The target is a bacterial DUF3783 domain-containing protein.

Target sequence: MSDSEFQPIGTGDERMFGPRAFVVSGFEASEQALFLRVLQDAGVGEVPVCFAGHEESQQQLGVLAASPQPAPRPSALARAVVLSGATEAELHRVMSAYRTRGLPRPLWATLTQTSADWTLAELLEELAAERAAIEGA

Starting binder: DAIYEYFLRKFKRLAREEGSEEARRAFLEFLLYAHRLRDYFRRNPDYSDDEVRVYFRQRFEEILESFGLPRR

Predicted structure:
């Protein structure tokens, strides 16, 4: 890989780990509809979404990604968006489209072989600690 | 640079706790790759901090997985 052609992830078209899904938390009911529009704007509106509540936070992310639950669920969980089975191009488009909608910043992650074995609650704690250490230091 | 420093420190801690030759090789690979990522994002400032963090985290986990190291 040459320095002039270095990209963060291979060709940008390779599909990352996981079944195609979004696992999301921390969106009010009205915000969930807006989030679905973000996905349409990014060209991935057909991808299933799991809107996770407290019960779902105790399940492994791999399970949630395989069994998406599109019904709105209010929760007190941290705001987060986990992308499963995305490409780098899709990740960029979703994050860009999200920024234009004026919603509060979520914690972002892609699903990995490692995190698929974690519960959503564990991932949320890790991502929150990560943001705090990076931005709060 | 804060993102770069966070993931480098975390990888170094995990590799030190493991203490194996595989862990040392994994840290060197991550160090080299992280330097390239930092330089890339310095040349490409249009990436948001959230994007940079996601890319660093992903590579962090990929290298740990490829060497069979603990991921926590």
């Amino acid at each position: 890989m040459s320095d002039s052609e270095f990209q963060p992830i291979g060709t940008g078209d390779e599909r990352m780990f996981g079944p195609r899904a979004f696992v999301v938390s921390g969106f009010e009911a009205s915000e969930q509809a807006l989030f679905l529009r973000v996905l349409q704007d990014a060209g991935v509106g057909e991808v299933p979404v799991c809107f996770a509540g407290h019960e779902e936070s105790q399940q492994q992310l791999g399970v949630l990604a395989a069994s998406p639950q599109p019904a709105p669920r209010p929760s007190a969980l941290a705001r987060a968006v986990v992308l499963s089975g995305a490409t780098e191009a899709e990740l960029h488009r979703v994050m860009s489209a999200y920024r234009t909608r004026g919603l509060p910043r979520p914690l972002w992650a892609t699903l990995t072989q490692t995190s698929a074995d974690w519960t959503l609650a564990e991932l949320l704690e890790e991502l929150a600690a990560e943001r705090a250490a990076i931005e709060g230091a | 640079d804060a993102i770069y420093e966070y993931f480098l420190r975390k990888f170094k801690r995990l590799a030190r706790e493991e203490g194996s030759e595989e862990a040392r090789r994994a840290f060197l690979e991550f160090l080299l790759y992280a330097h390239r990522l930092r330089d890339y994002f310095r040349r490409n400032p249009d990436y948001s901090d959230d994007e940079v963090r996601v890319y660093f985290r992903q590579r962090f986990e990929e290298i740990l997985e490829s060497f069979g190291l603990p991921r926590r």

All structures and outcomes here are computed predictions, and no binding was measured.

Q: Describe how the Y33R/R36E/Y55L variant is predicted to bind compared with its parent, the starting binder.

A: It is predicted to bind about as well. On binder helix 2, R33 gives up the tyrosine's contact with target F6, and E36 loses a salt bridge to target D3. On helix 3, L55 keeps target I9 and L91 but lets go of P8 and E88. New contacts elsewhere, including a salt bridge from binder R59 to target E88, may compensate. The parent stays.

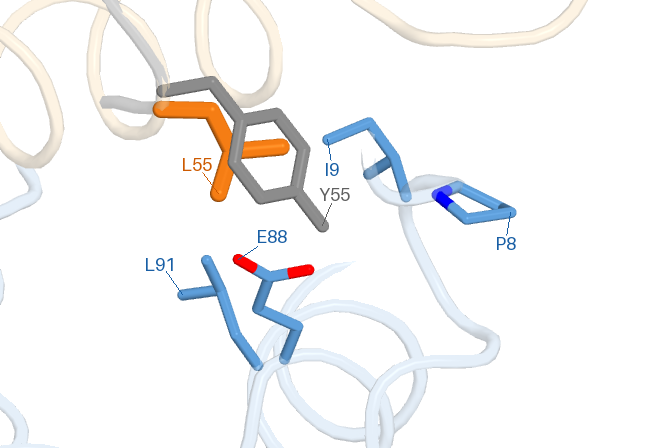
Y55L beside target P8, I9, E88 and L91, with the old side chain gray, the new one orange and target residues blue. These views use one predicted model apiece and draw its polar contacts as dashes; the description keeps to bonds found in a majority of the models.

Q: Would Y55L alone be considered an affinity-maturing change?

A: No, predicted affinity stays flat, and the change is not kept. Leucine again preserves the hydrophobic contacts with target I9 and L91, suggesting that the ring's extra reach to P8 and E88 adds little.

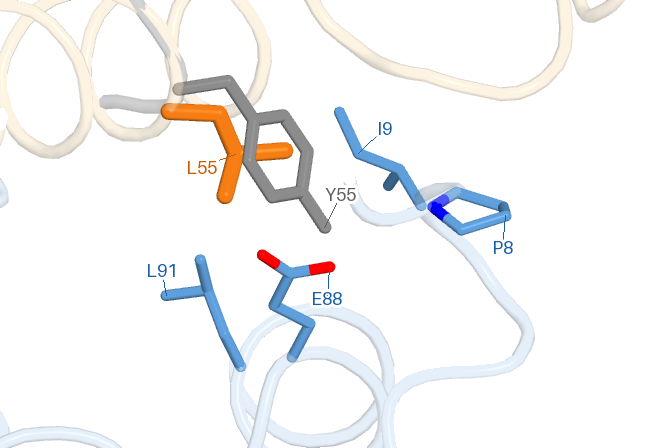
Y55L beside target P8, I9, E88 and L91.

Q: True or false: with A2E, the binder is no longer expected to bind as well as the parent.

A: False; it is expected to bind about as well. Either side chain at this helix 1 position only grazes target I134, so the new charge probably has little to act on. The parent stays.

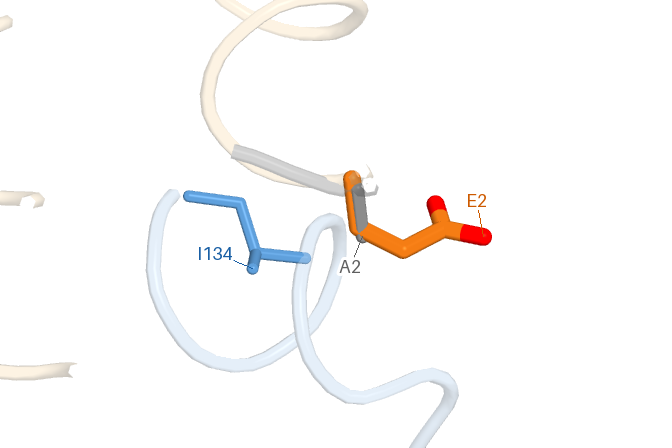
A2E near target I134.

Q: Describe the predicted binding of the E61N variant relative to the parent.

A: Predicted binding is much the same. The shorter asparagine on helix 3 still rests against target T112 but loses the hydrogen bond to it. Gains elsewhere, including hydrogen bonds from binder Y40 and Y47 to the target I9 backbone, may offset this. The change is dropped.

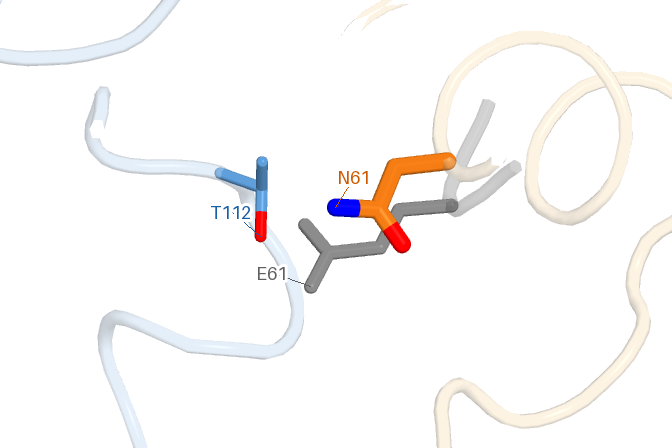
E61N beside target T112.

Q: Would R36E count as an affinity-maturing change?

A: No, modelled affinity holds level. Reversing this helix 2 charge removes the salt bridge to target D3 while preserving contact with F6. That bridge to a target loop appears dispensable, though new polar contacts elsewhere may mask a cost. The parent stays.

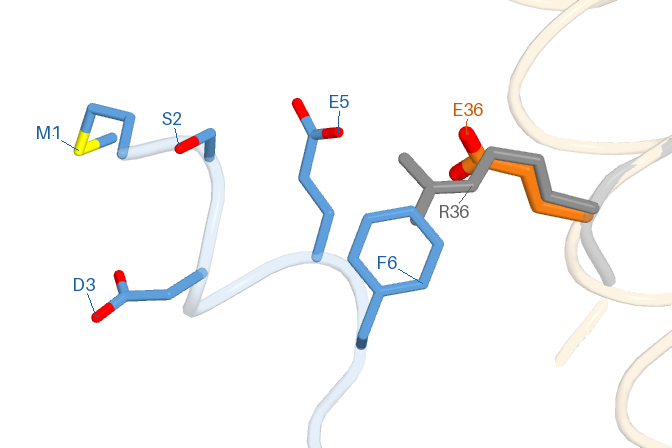
R36E with target D3, E5 and F6.

Q: True or false: with Y33R/R53A/Y55L, predicted binding falls short of the parent's.

A: False; predicted binding is comparable. Binder R33 loses target F6, and L55 retains only target E88 and L91. On helix 3, A53 removes a positive charge near target R105 and R131, but also sacrifices packing and a salt bridge to target E135. Gains and losses may cancel, and none of the changes is kept.

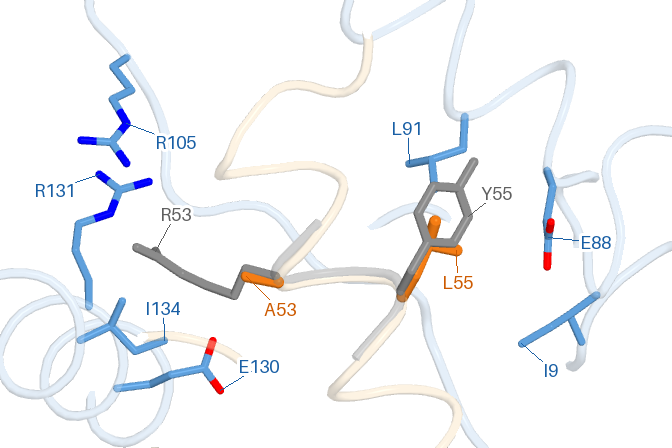
Y55L and R53A with target E88, L91, R105, E130 and R131.

Q: Describe how the V54A variant is expected to bind compared with the parent.

A: It is expected to bind more weakly. Valine on helix 3 touches target L91 and W108, whereas alanine reaches only W108. The binder shifts, its D50 leaving target W108 and its E51 losing a hydrogen bond to target H92. Valine's bulk probably helps seat the helix, and it is retained.

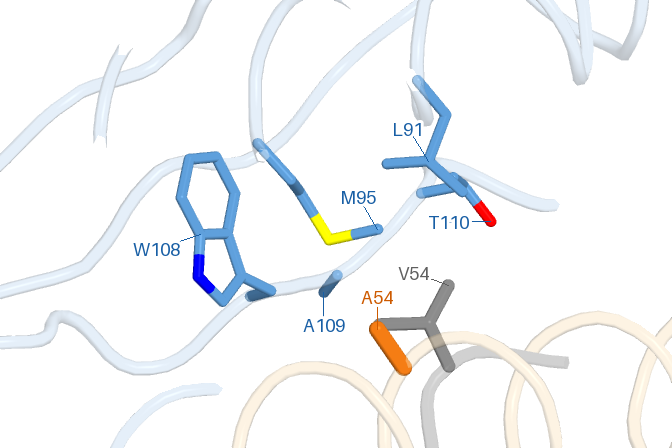
V54A among target L91, M95, W108, A109 and T110.

Q: Would E51L be considered an affinity-maturing change?

A: No, computed affinity stays flat. This helix 3 position trades its hydrogen bond to target H92 for broader packing across L91, H92 and M95, while binder V54 loses touch with target L91. The partly hydrophobic patch seems to accept either chemistry. The parent stays.

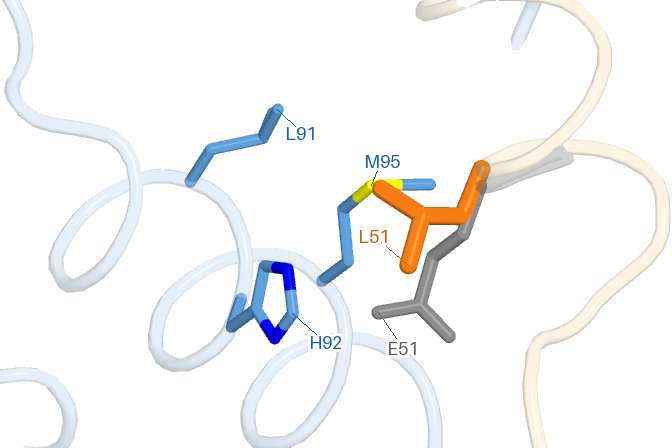
E51L beside target L91, H92 and M95.

Q: True or false: with F7V/F41Y, the binder is no longer predicted to match the parent.

A: True, it is predicted to bind less well, and both changes are dropped. On helix 1, the small V7 loses the ring's contact with target E130. On helix 2, Y41 gains a hydrogen bond to the target I9 backbone. Binder V54 and R57 also lose target L91 and L127, respectively. Lost packing may outweigh the new bond, but neither change is tested alone.

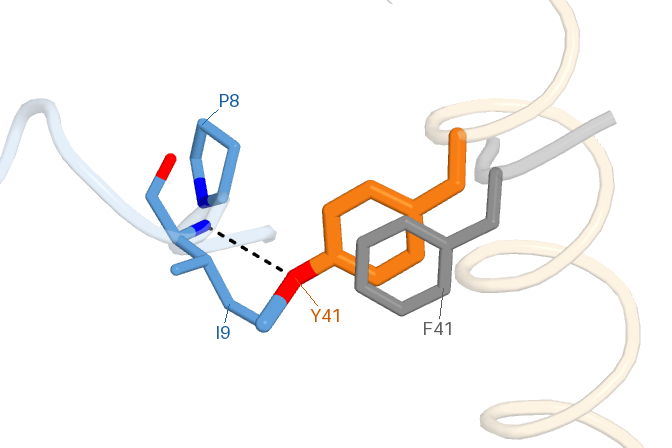
F41Y beside target P8 and I9.

Q: Describe the modelled binding of the Y40W variant relative to the parent.

A: Modelled binding is essentially unchanged. The larger ring on helix 2 keeps target F6 and P8, reaches I9 and adds a hydrogen bond to the F6 backbone. The contacts do not explain why this brings no benefit. Tyrosine stays.

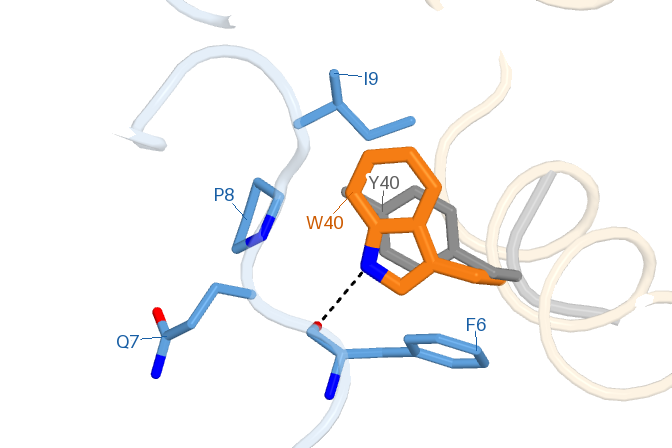
Y40W along target F6, Q7, P8 and I9.

Q: Would S48D/Q58M/E61Y be considered affinity-maturing?

A: Yes, it is predicted to mature affinity, and it becomes the parent. In a binder loop, D48 settles against target R99, a complementary charge. On helix 3, flexible, nonpolar M58 keeps target M16 and adds L91 and T110. Binder Y61 gives up a hydrogen bond to target T112 but spreads its ring across T112, T114 and W118. Broader packing plausibly helps, although the credit cannot be divided among the changes.

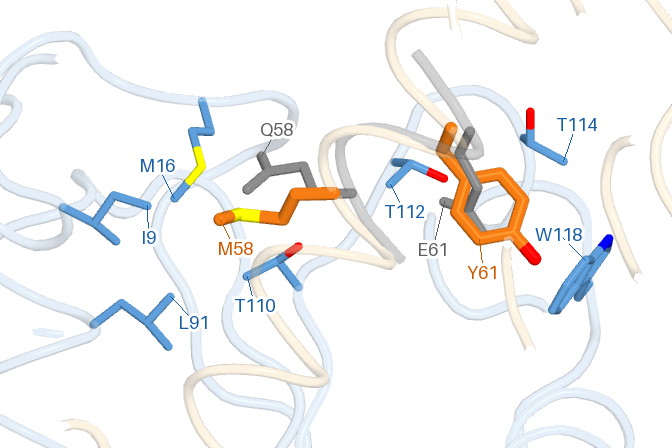
Q58M and E61Y with target M16, L91, T110, T112, T114 and W118.

Q: True or false: with K10Q/Y47E/E65L, the binder is expected to fall short of this parent.

A: True, weaker binding is expected. Q10 on helix 1 loses the salt bridge to target E126, and E47 in the binder loop loses both packing and a backbone hydrogen bond with target I9. L65 on helix 3 still touches target Q113 but cannot make glutamate's hydrogen bonds to T112, Q113 and T114. Any of these losses could contribute. The parent stays.

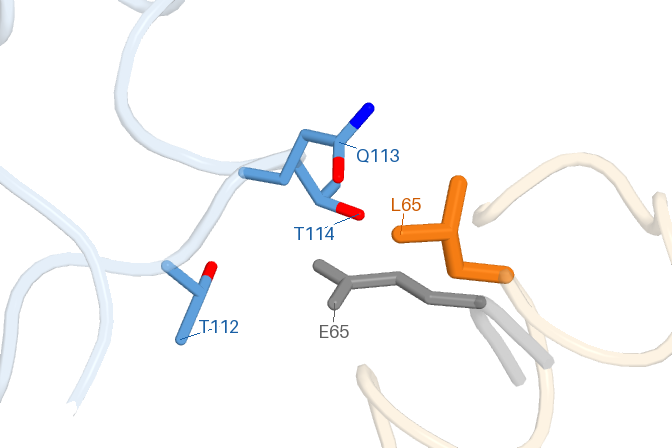
E65L beside target T112, Q113 and T114.

Q: Describe how the R53A variant is predicted to bind compared with the parent.

A: It is predicted to bind more tightly and is carried forward. Arginine contacts target E130 and I134 and pairs with E135, but sits near the positive R105 and R131. Alanine merely brushes target E130, so relief from repulsion probably outweighs the lost contacts. In the earlier Y33R/R53A/Y55L variant, the accompanying changes or the different parent may have hidden this benefit.

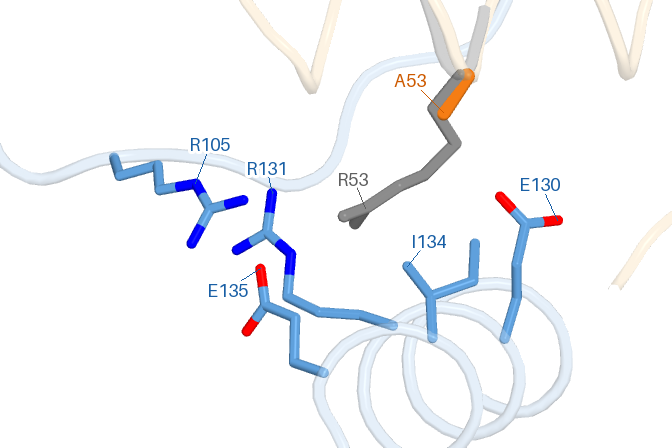
R53A among target R105, E130, R131, I134 and E135.

Q: Would Y47I/E65L count as affinity-maturing?

A: Yes, predicted affinity rises, making this the new parent. The contacts do not explain the gain: binder I47 loses target I9, and L65 again gives up the hydrogen bonds to target T112, Q113 and T114. Since E65L appears here too, the setback with K10Q/Y47E/E65L more likely involves K10Q or Y47E, though the parents differ.

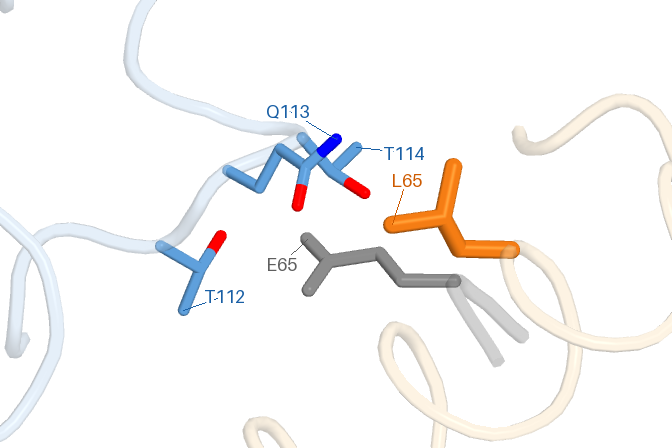
E65L with target T112, Q113 and T114.

Q: True or false: with R71A, the binder is no longer predicted to bind as well as the parent.

A: False; it is now predicted to bind better, and the change is kept. Arginine in the binder's terminal loop lies against target T114 and W118, which alanine hardly reaches. Confining a long, charged side chain there may cost more than it returns, but the contacts alone give no clear reason.

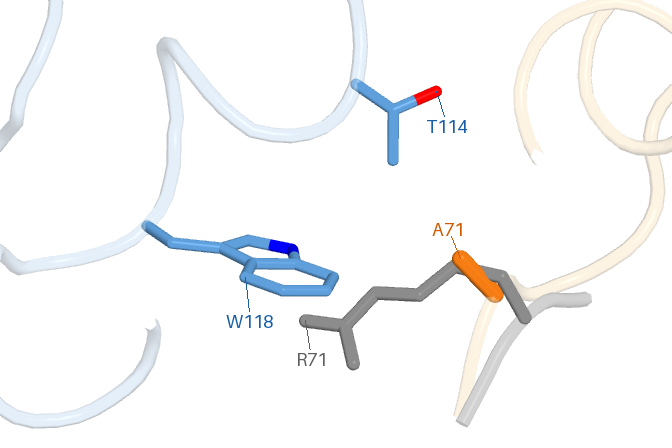
R71A near target T114 and W118.

Q: Describe the expected binding of the L37F variant relative to the parent.

A: It is expected to bind more weakly. Phenylalanine on helix 2 keeps target F6 and adds P8, but nearby binder Y40 loses its packing and backbone hydrogen bond with target I9. The bulkier ring may disturb the fit of this target loop. Leucine stays.

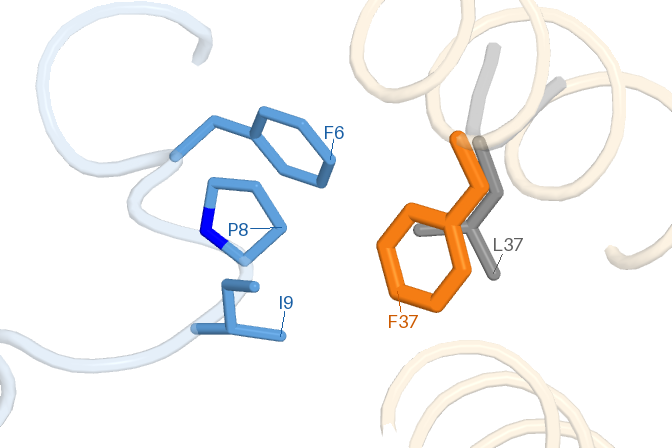
L37F beside target F6, P8 and I9.

The best design carries Y47I/S48D/R53A/Q58M/E61Y/E65L/R71A and is predicted to bind far better than the starting binder, with a confidently modelled interface.

Final sequence: DAIYEYFLRKFKRLAREEGSEEARRAFLEFLLYAHRLRDYFRRNPDIDDDEVAVYFRMRFYEILLSFGLPAR

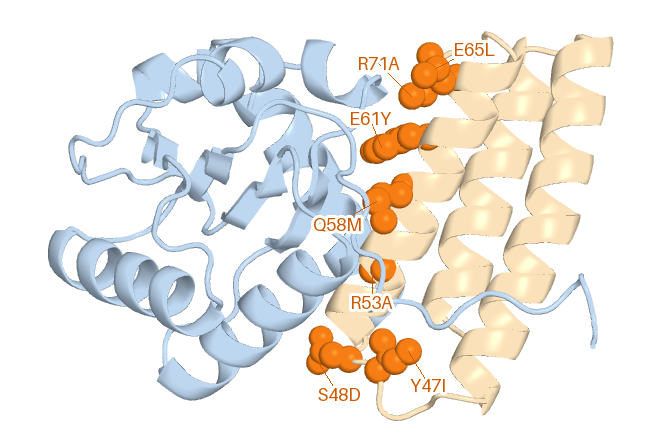
The final complex, with the target pale blue, the binder pale orange and side chains that differ from the start as orange spheres.

The predictions favor a binder whose helix 3 carries the interface with well-fitted nonpolar side chains: valine rather than alanine at 54 against target W108, and tyrosine or leucine at 55 against target L91. Methionine at 58 by target M16 and T110, tyrosine at 61 by target T114 and W118, and aspartate at loop position 48 by target R99 are favored as a group. Hydrophobic residues at 47 and 65 are favored as a pair, for unclear reasons.

Around this center, the best model matches charges, pairing binder D50 with target R105 and R131, binder R57 with target E130, and binder K10 with target E126. Helix 1 keeps the aromatic F7 against target E130, while helix 2 meets the target's F6 to I9 loop with leucine at 37 and an aromatic residue at 40.

The predictions argue against arginine at binder positions 53 and 71, where alanine does better, and against phenylalanine at 37. They also disfavor F7V/F41Y and K10Q/Y47E/E65L as combinations. Extra contacts alone do not ensure better predicted binding, and trimming a side chain can help when its charge is out of place.